User: How can a binder cover exposed methionine, leucine and aromatic side chains while accommodating the charges around them? That is the problem at this site on Salmonella typhimurium universal stress protein C.

Target: MSYTHILVAVAVTPESHQLLAKAVSIARPVQAKVSLITLASDPELYNQFAAPMMEDLRAVMHEETENFLKMLGEKADYPIEQTFIASGELSQHILAVCRKHHVDLVICGNHNHSFFSRASCSAKSVVSASQVDVLLVPLAGD

Starting minibinder: SKAEIRYGRRELKITQAKMRVVEAQEQKVAADFDAAEAEYNATDDGGLKAELQAIMDALTVEKEGLVNEMIRLVRREGRLIKRIEELEEAQ

Computed backbone of the complex, before any changes:
Amino acid sequence: MSYTHILVAVAVTPESHQLLAKAVSIARPVQAKVSLITLASDPELYNQFAAPMMEDLRAVMHEETENFLKMLGEKADYPIEQTFIASGELSQHILAVCRKHHVDLVICGNHNHSFFSRASCSAKSVVSASQVDVLLVPLAGD
Amino acid sequence: SKAEIRYGRRELKITQAKMRVVEAQEQKVAADFDAAEAEYNATDDGGLKAELQAIMDALTVEKEGLVNEMIRLVRREGRLIKRIEELEEAQ
């Protein structure tokens, strides 16, 4: 059976175009749906201390993340089914999206400063907690 | 040009490194605030409560500065990414 819904975990960085292009190359021949997920901010920025000021920062991070995802999707030349902007622990959000939206492939990169860095990728926890395939794509850093 | 792209990517890495530093500073400020708050709640000594309140007030001002700096860095990151994309497309 071919994949039906691919979830691409992207970081807010130019290298994410390479990751999405890879996902589209897999999706297009079988007409799979492609969705995007990213982490909008570090979980510790949601600390209740100084909560009133955190609204402004959250809004800015969300806006910039949305702008990036729009730009990314426009360059893909392939429909993006849905985008998810997560806060908190990424692997839990990925698993919830996979369950709710019937994702059968998760694609992530190993870029250093992304939430799926080379040393800290959560691919093992996603695979062991679900029946979802995970593809790790090496990204050119520089 | 390729030189402009290299410059933009270098500036992006510097911006992202600064963001990580600000995040670490915020984490320390939050931990220091929590510790001061816990001690404040654990004592009945009015003099100590006043000292702890002053510490918490100073940490709040520091947090405000860190949040404002992070906002600037997030906006700069977005501009740099957009600029790099425009330059790569022109190649």

Reply: The binder lays its second helix along the nonpolar surface, with salt bridges at the margins. All structures and binding effects here are computed, not measured. Each trial edits the best design so far.

User: What do Q27→R, E64→W and I71→Y do together? Q27 has no steady partner, binder E64 touches target M53, and I71 covers target D56, L57 and V60.

Reply: Predicted binding is weaker, and the binder cannot be placed reliably. The two aromatics may crowd the interface, but no edit can be singled out.

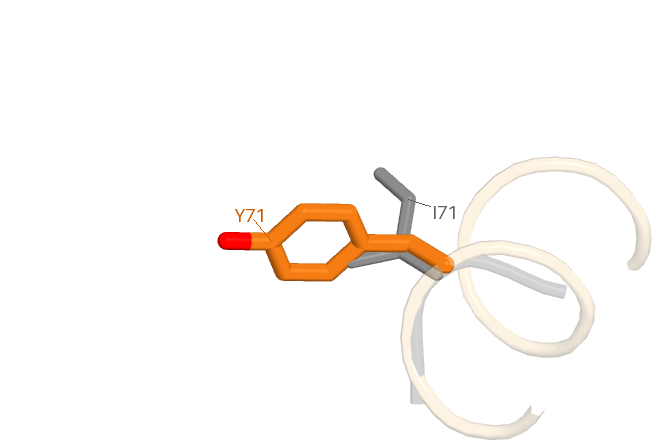
I71→Y with the old binder overlaid on the new pose, old side chain gray and new orange; target residues, blue elsewhere, are too distant to draw. Dashes in these pictures mark polar contacts in a single prediction; the description keeps to bonds found in a majority of the models.

User: And K63→Y, E64→I and M70→F? K63 touches target F49, A50 and M54, while the others touch target M53 and L57, respectively.

Reply: This is a far poorer predicted binder, with no dependable pose. Added bulk may contribute, as may removing the lysine that hydrogen-bonds to target F49's backbone.

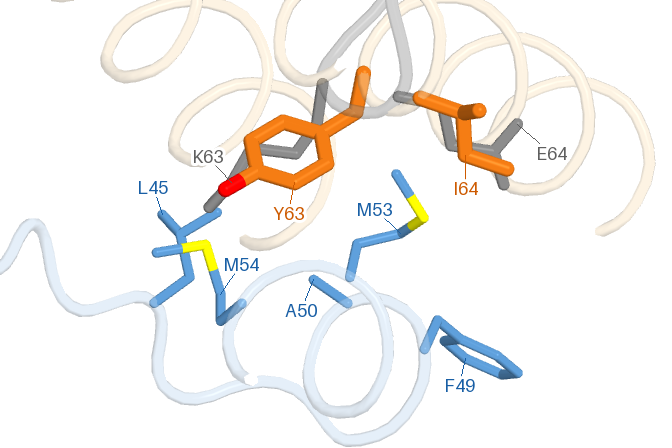
K63→Y and E64→I beside target F49, A50, M53 and M54.

User: What about I71→T alone, at the contact with target D56, L57 and V60?

Reply: Predicted affinity is about the same. The pose differs and T71 has no steady partner, so another arrangement may compensate.

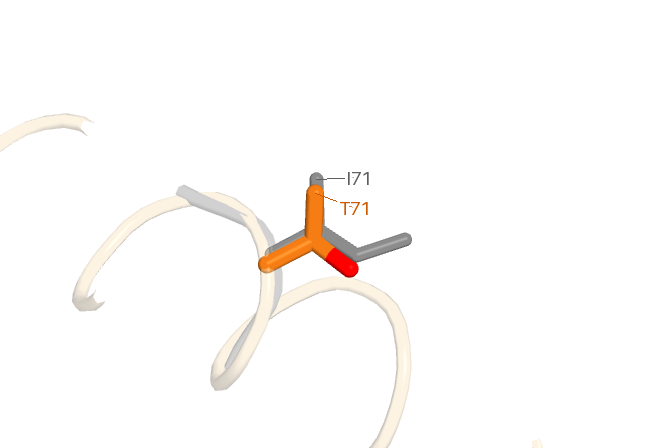
I71→T, with the old binder overlaid on the new pose.

User: Suppose I71→M, at that same contact, comes with S1→D and T60→V? S1 has no stable contact, and T60 touches target F49.

Reply: The set is predicted to be tolerated, without gain. The pose again differs, with none of the new residues steadily engaged. The starting design stays.

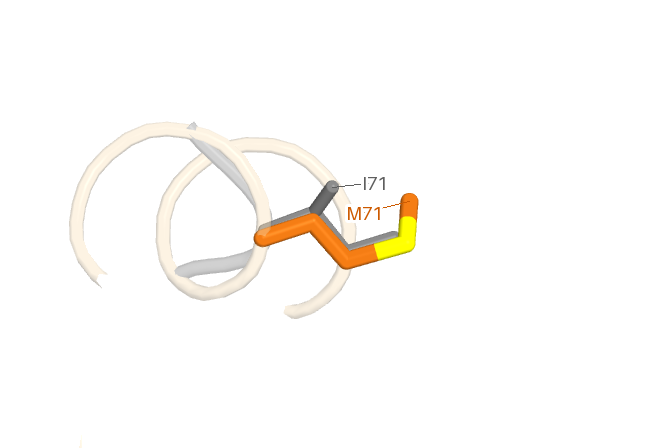
I71→M, with the old binder superimposed on the new pose.

User: K82 only grazes target M71. What does K82→R do?

Reply: Predicted binding is stronger, and the edit is carried forward. R82 rests against target M71 and forms a salt bridge with target E64. Arginine's long reach and flat, charged tip probably let it serve both.

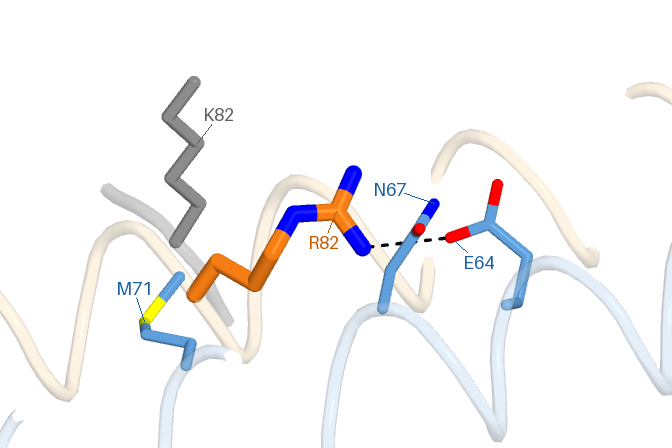
K82→R with target E64, N67 and M71.

User: And E64→R, where the binder meets target M53?

Reply: The modelled interaction gets stronger, so this is kept. R64 still touches target M53, and binder Q27 gains a hydrogen bond to target Y46. Positive charge may suit the acidic target helix, though the local contacts do not explain the gain.

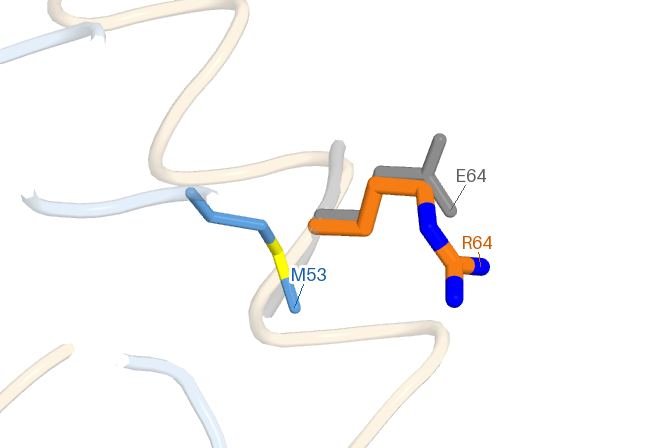
Binder E64→R beside target M53.

User: What about E23→S, E85→A and E89→I? E23 lacks a steady partner, E85 touches target P14 and M71, and E89 pairs with target K75.

Reply: Predicted affinity is far higher, and all three join the best design so far. S23 hydrogen-bonds to target Y46, A85 retains both contacts, and I89 lies against target H17 and K75. Shedding three glutamates may allow a closer fit with less charge to bury, but their individual shares are unknown.

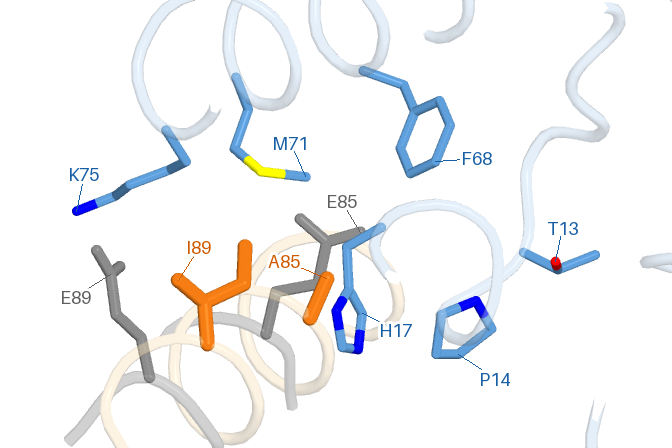
E85→A and E89→I with target P14, H17, M71 and K75.

User: F33 rests on target F49. How does F33→Y fare?

Reply: Predicted binding barely changes, and F33 stays. Tyrosine keeps the same contact, suggesting its hydroxyl adds little.

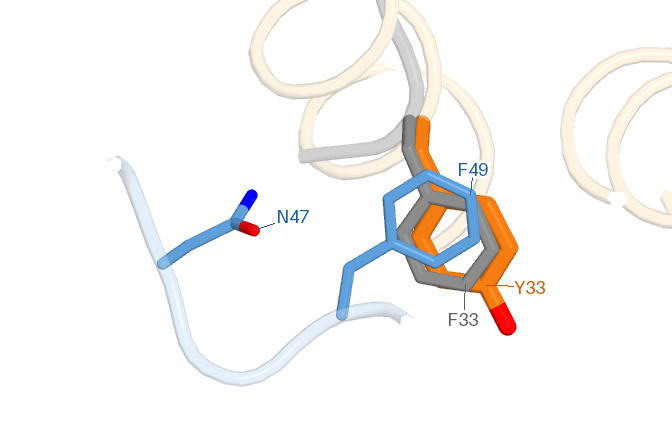
F33→Y beside target N47 and F49.

User: And R9→I, M19→F and R82→W? R9 pairs with target E15, M19 has no regular partner, and R82 contacts target E64, N67, F68 and M71.

Reply: The result is a slightly poorer predicted binder and is dropped. In a shifted pose, I9 brushes target D142, F19 meets target L45, F49, F115 and F116, and W82 meets target F68, M71, L72 and K75. The new packing perhaps fails to repay the loss of both arginines' salt bridges.

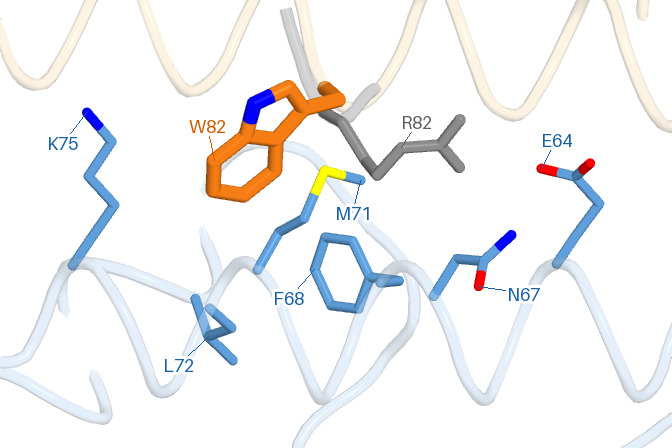
R82→W among target E64, F68, M71, L72 and K75.

User: What follows from E26→L, F33→Y and I89→V? E26 touches target Y46, F33 target F49, and I89 target H17 and K75.

Reply: Predicted affinity holds level, and none is kept. L26 reaches target F49 as Y33 leaves it, possibly an even trade, while V89 preserves isoleucine's contacts.

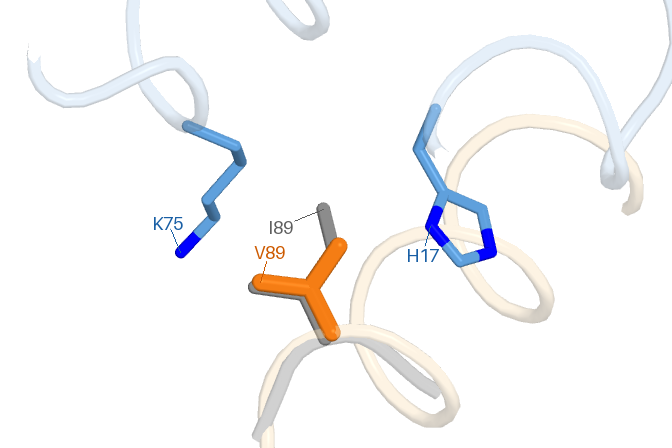
I89→V with target H17 and K75.

User: How about Q27→I, M70→Y and G78→R? Q27 lies on target Y46, M70 on target L57, and G78 skims target E64.

Reply: Together they are predicted to be damaging and are discarded. I27 scarcely reaches target E44, Y70 stays on target L57, and R78 touches target V12 and E64 and hydrogen-bonds to target T65. Binder A30 and D34 lose their hydrogen bonds to target N47, but later variants shed those without harm, so the cause is unclear.

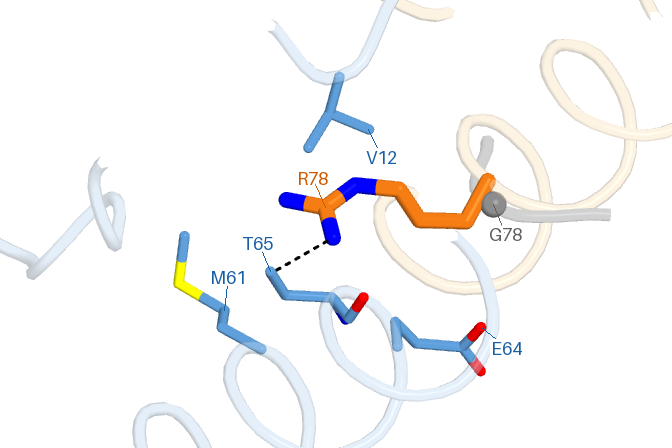
G78→R with target V12, M61, E64 and T65.

User: What does E26→V do alone, at the contact with target Y46?

Reply: The modelled interaction is about as strong as before. V26 meets target F49 while binder F33 loses it, which may cancel out. E26 stays.

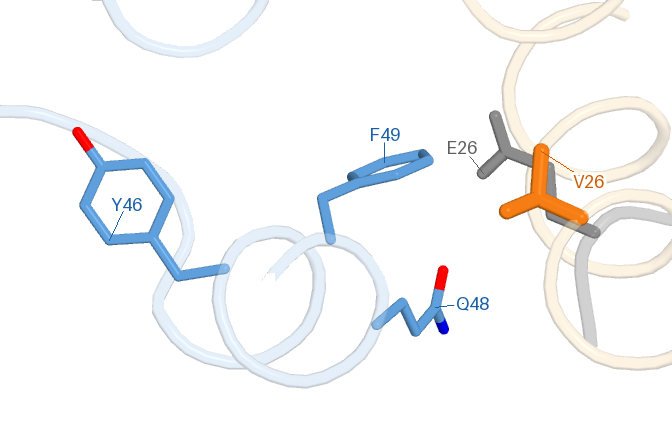
E26→V near target Y46, Q48 and F49.

User: And E26→M, at that same contact?

Reply: Predicted binding is similar, and the edit is not adopted. M26 reaches target M54 instead, suggesting this position can exchange partners at little cost.

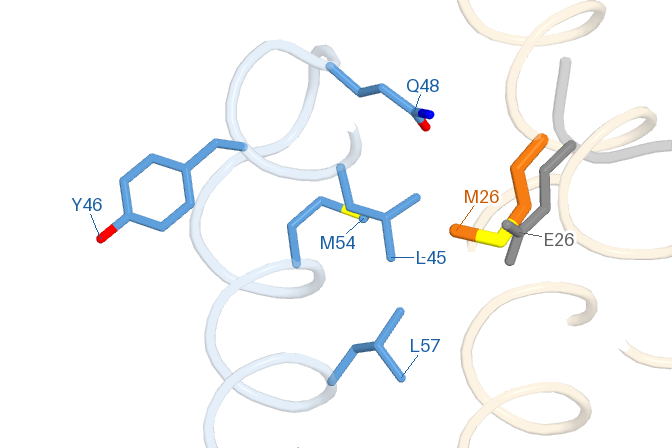
E26→M near target Y46, M54 and L57.

User: What of K63→W, I71→V and E88→L? K63 now touches target F49, A50 and M53, I71 covers target D56, L57 and V60, and E88 hydrogen-bonds to target H17.

Reply: They are predicted to be tolerated but are not kept. W63 spans target Y46, N47, A50 and M53, V71 holds target L57 and V60, and L88 touches target P14 and H17. New packing may offset lost hydrogen bonds.

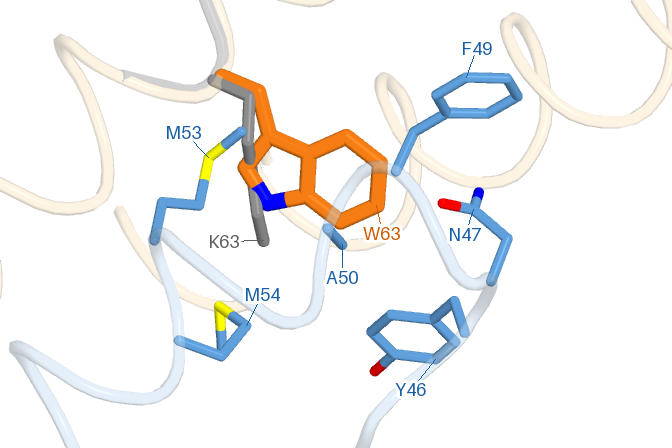
K63→W with target Y46, N47, F49, A50 and M53.

User: And S23→T, Q27→R and D34→E? S23 hydrogen-bonds to target Y46, Q27 leans on it, and D34 hydrogen-bonds to target N47.

Reply: There is little change in predicted affinity, so the best design so far stands. T23 and E34 make only glancing contact, while R27 pairs with target E44 and hydrogen-bonds to target Y46, perhaps compensating.

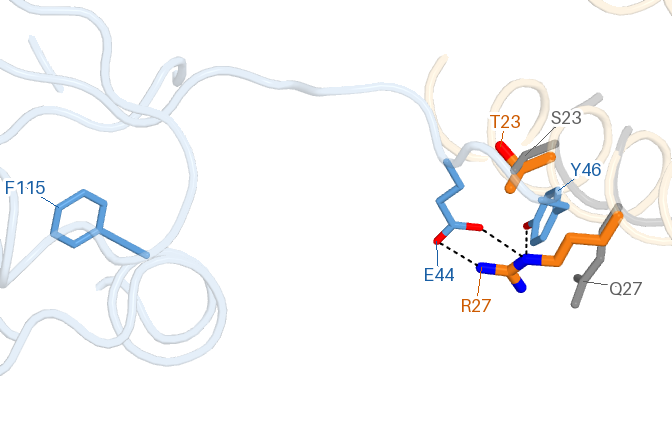
Q27→R and S23→T with target E44, Y46 and F115.

User: R20 makes no lasting target contact. What about R20→F?

Reply: Predicted binding is essentially unchanged, probably because F20 finds no steady partner either. R20 stays.

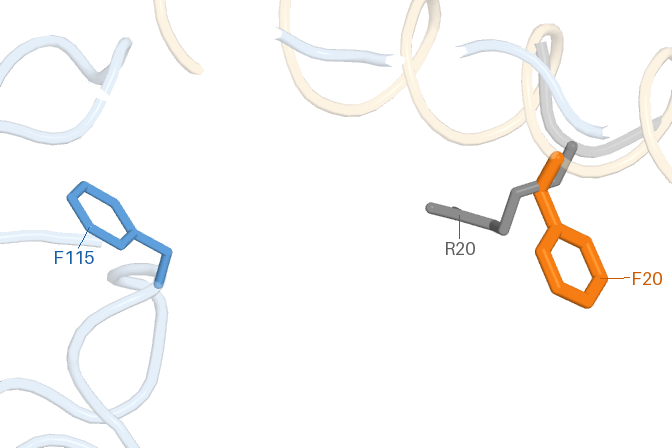
R20→F with target F115.

User: Which design is best overall?

Reply: The one carrying E23→S, E64→R, K82→R, E85→A and E89→I. It is a far better predicted binder than the start, with a confidently modelled interface.

Final sequence: SKAEIRYGRRELKITQAKMRVVSAQEQKVAADFDAAEAEYNATDDGGLKAELQAIMDALTVEKRGLVNEMIRLVRREGRLIRRIAELEIAQ

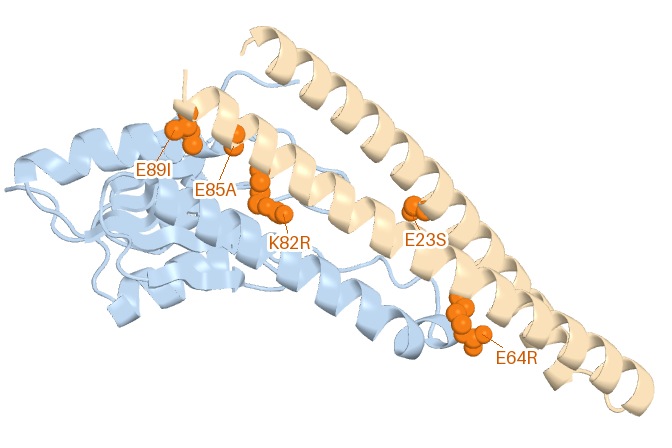
The final complex, target pale blue and binder pale orange, with side chains that differ from the start as orange spheres.

User: What does this target want from a binder?

Reply: The predictions favor a nonpolar stripe, with binder V67, M70, I71 and V74 along target M53, L57 and V60, and binder I81 and I84 around target P14. Arginine is individually supported at binder position 82, where it combines packing with a salt bridge, and at binder position 64. Three further choices are favored as a group over glutamate: a small hydrogen-bonding residue at binder position 23 facing target Y46, alanine at 85, and a branched nonpolar residue at 89. Binder F33 and K63 cover target F49, while binder positions 20 and 26 tolerate the nonpolar replacements tried.

The predictions caution against combinations that put aromatics at binder positions 70 or 71, although those edits are never isolated, and more mildly against trading the salt bridges of binder R9 and R82 for hydrophobic bulk.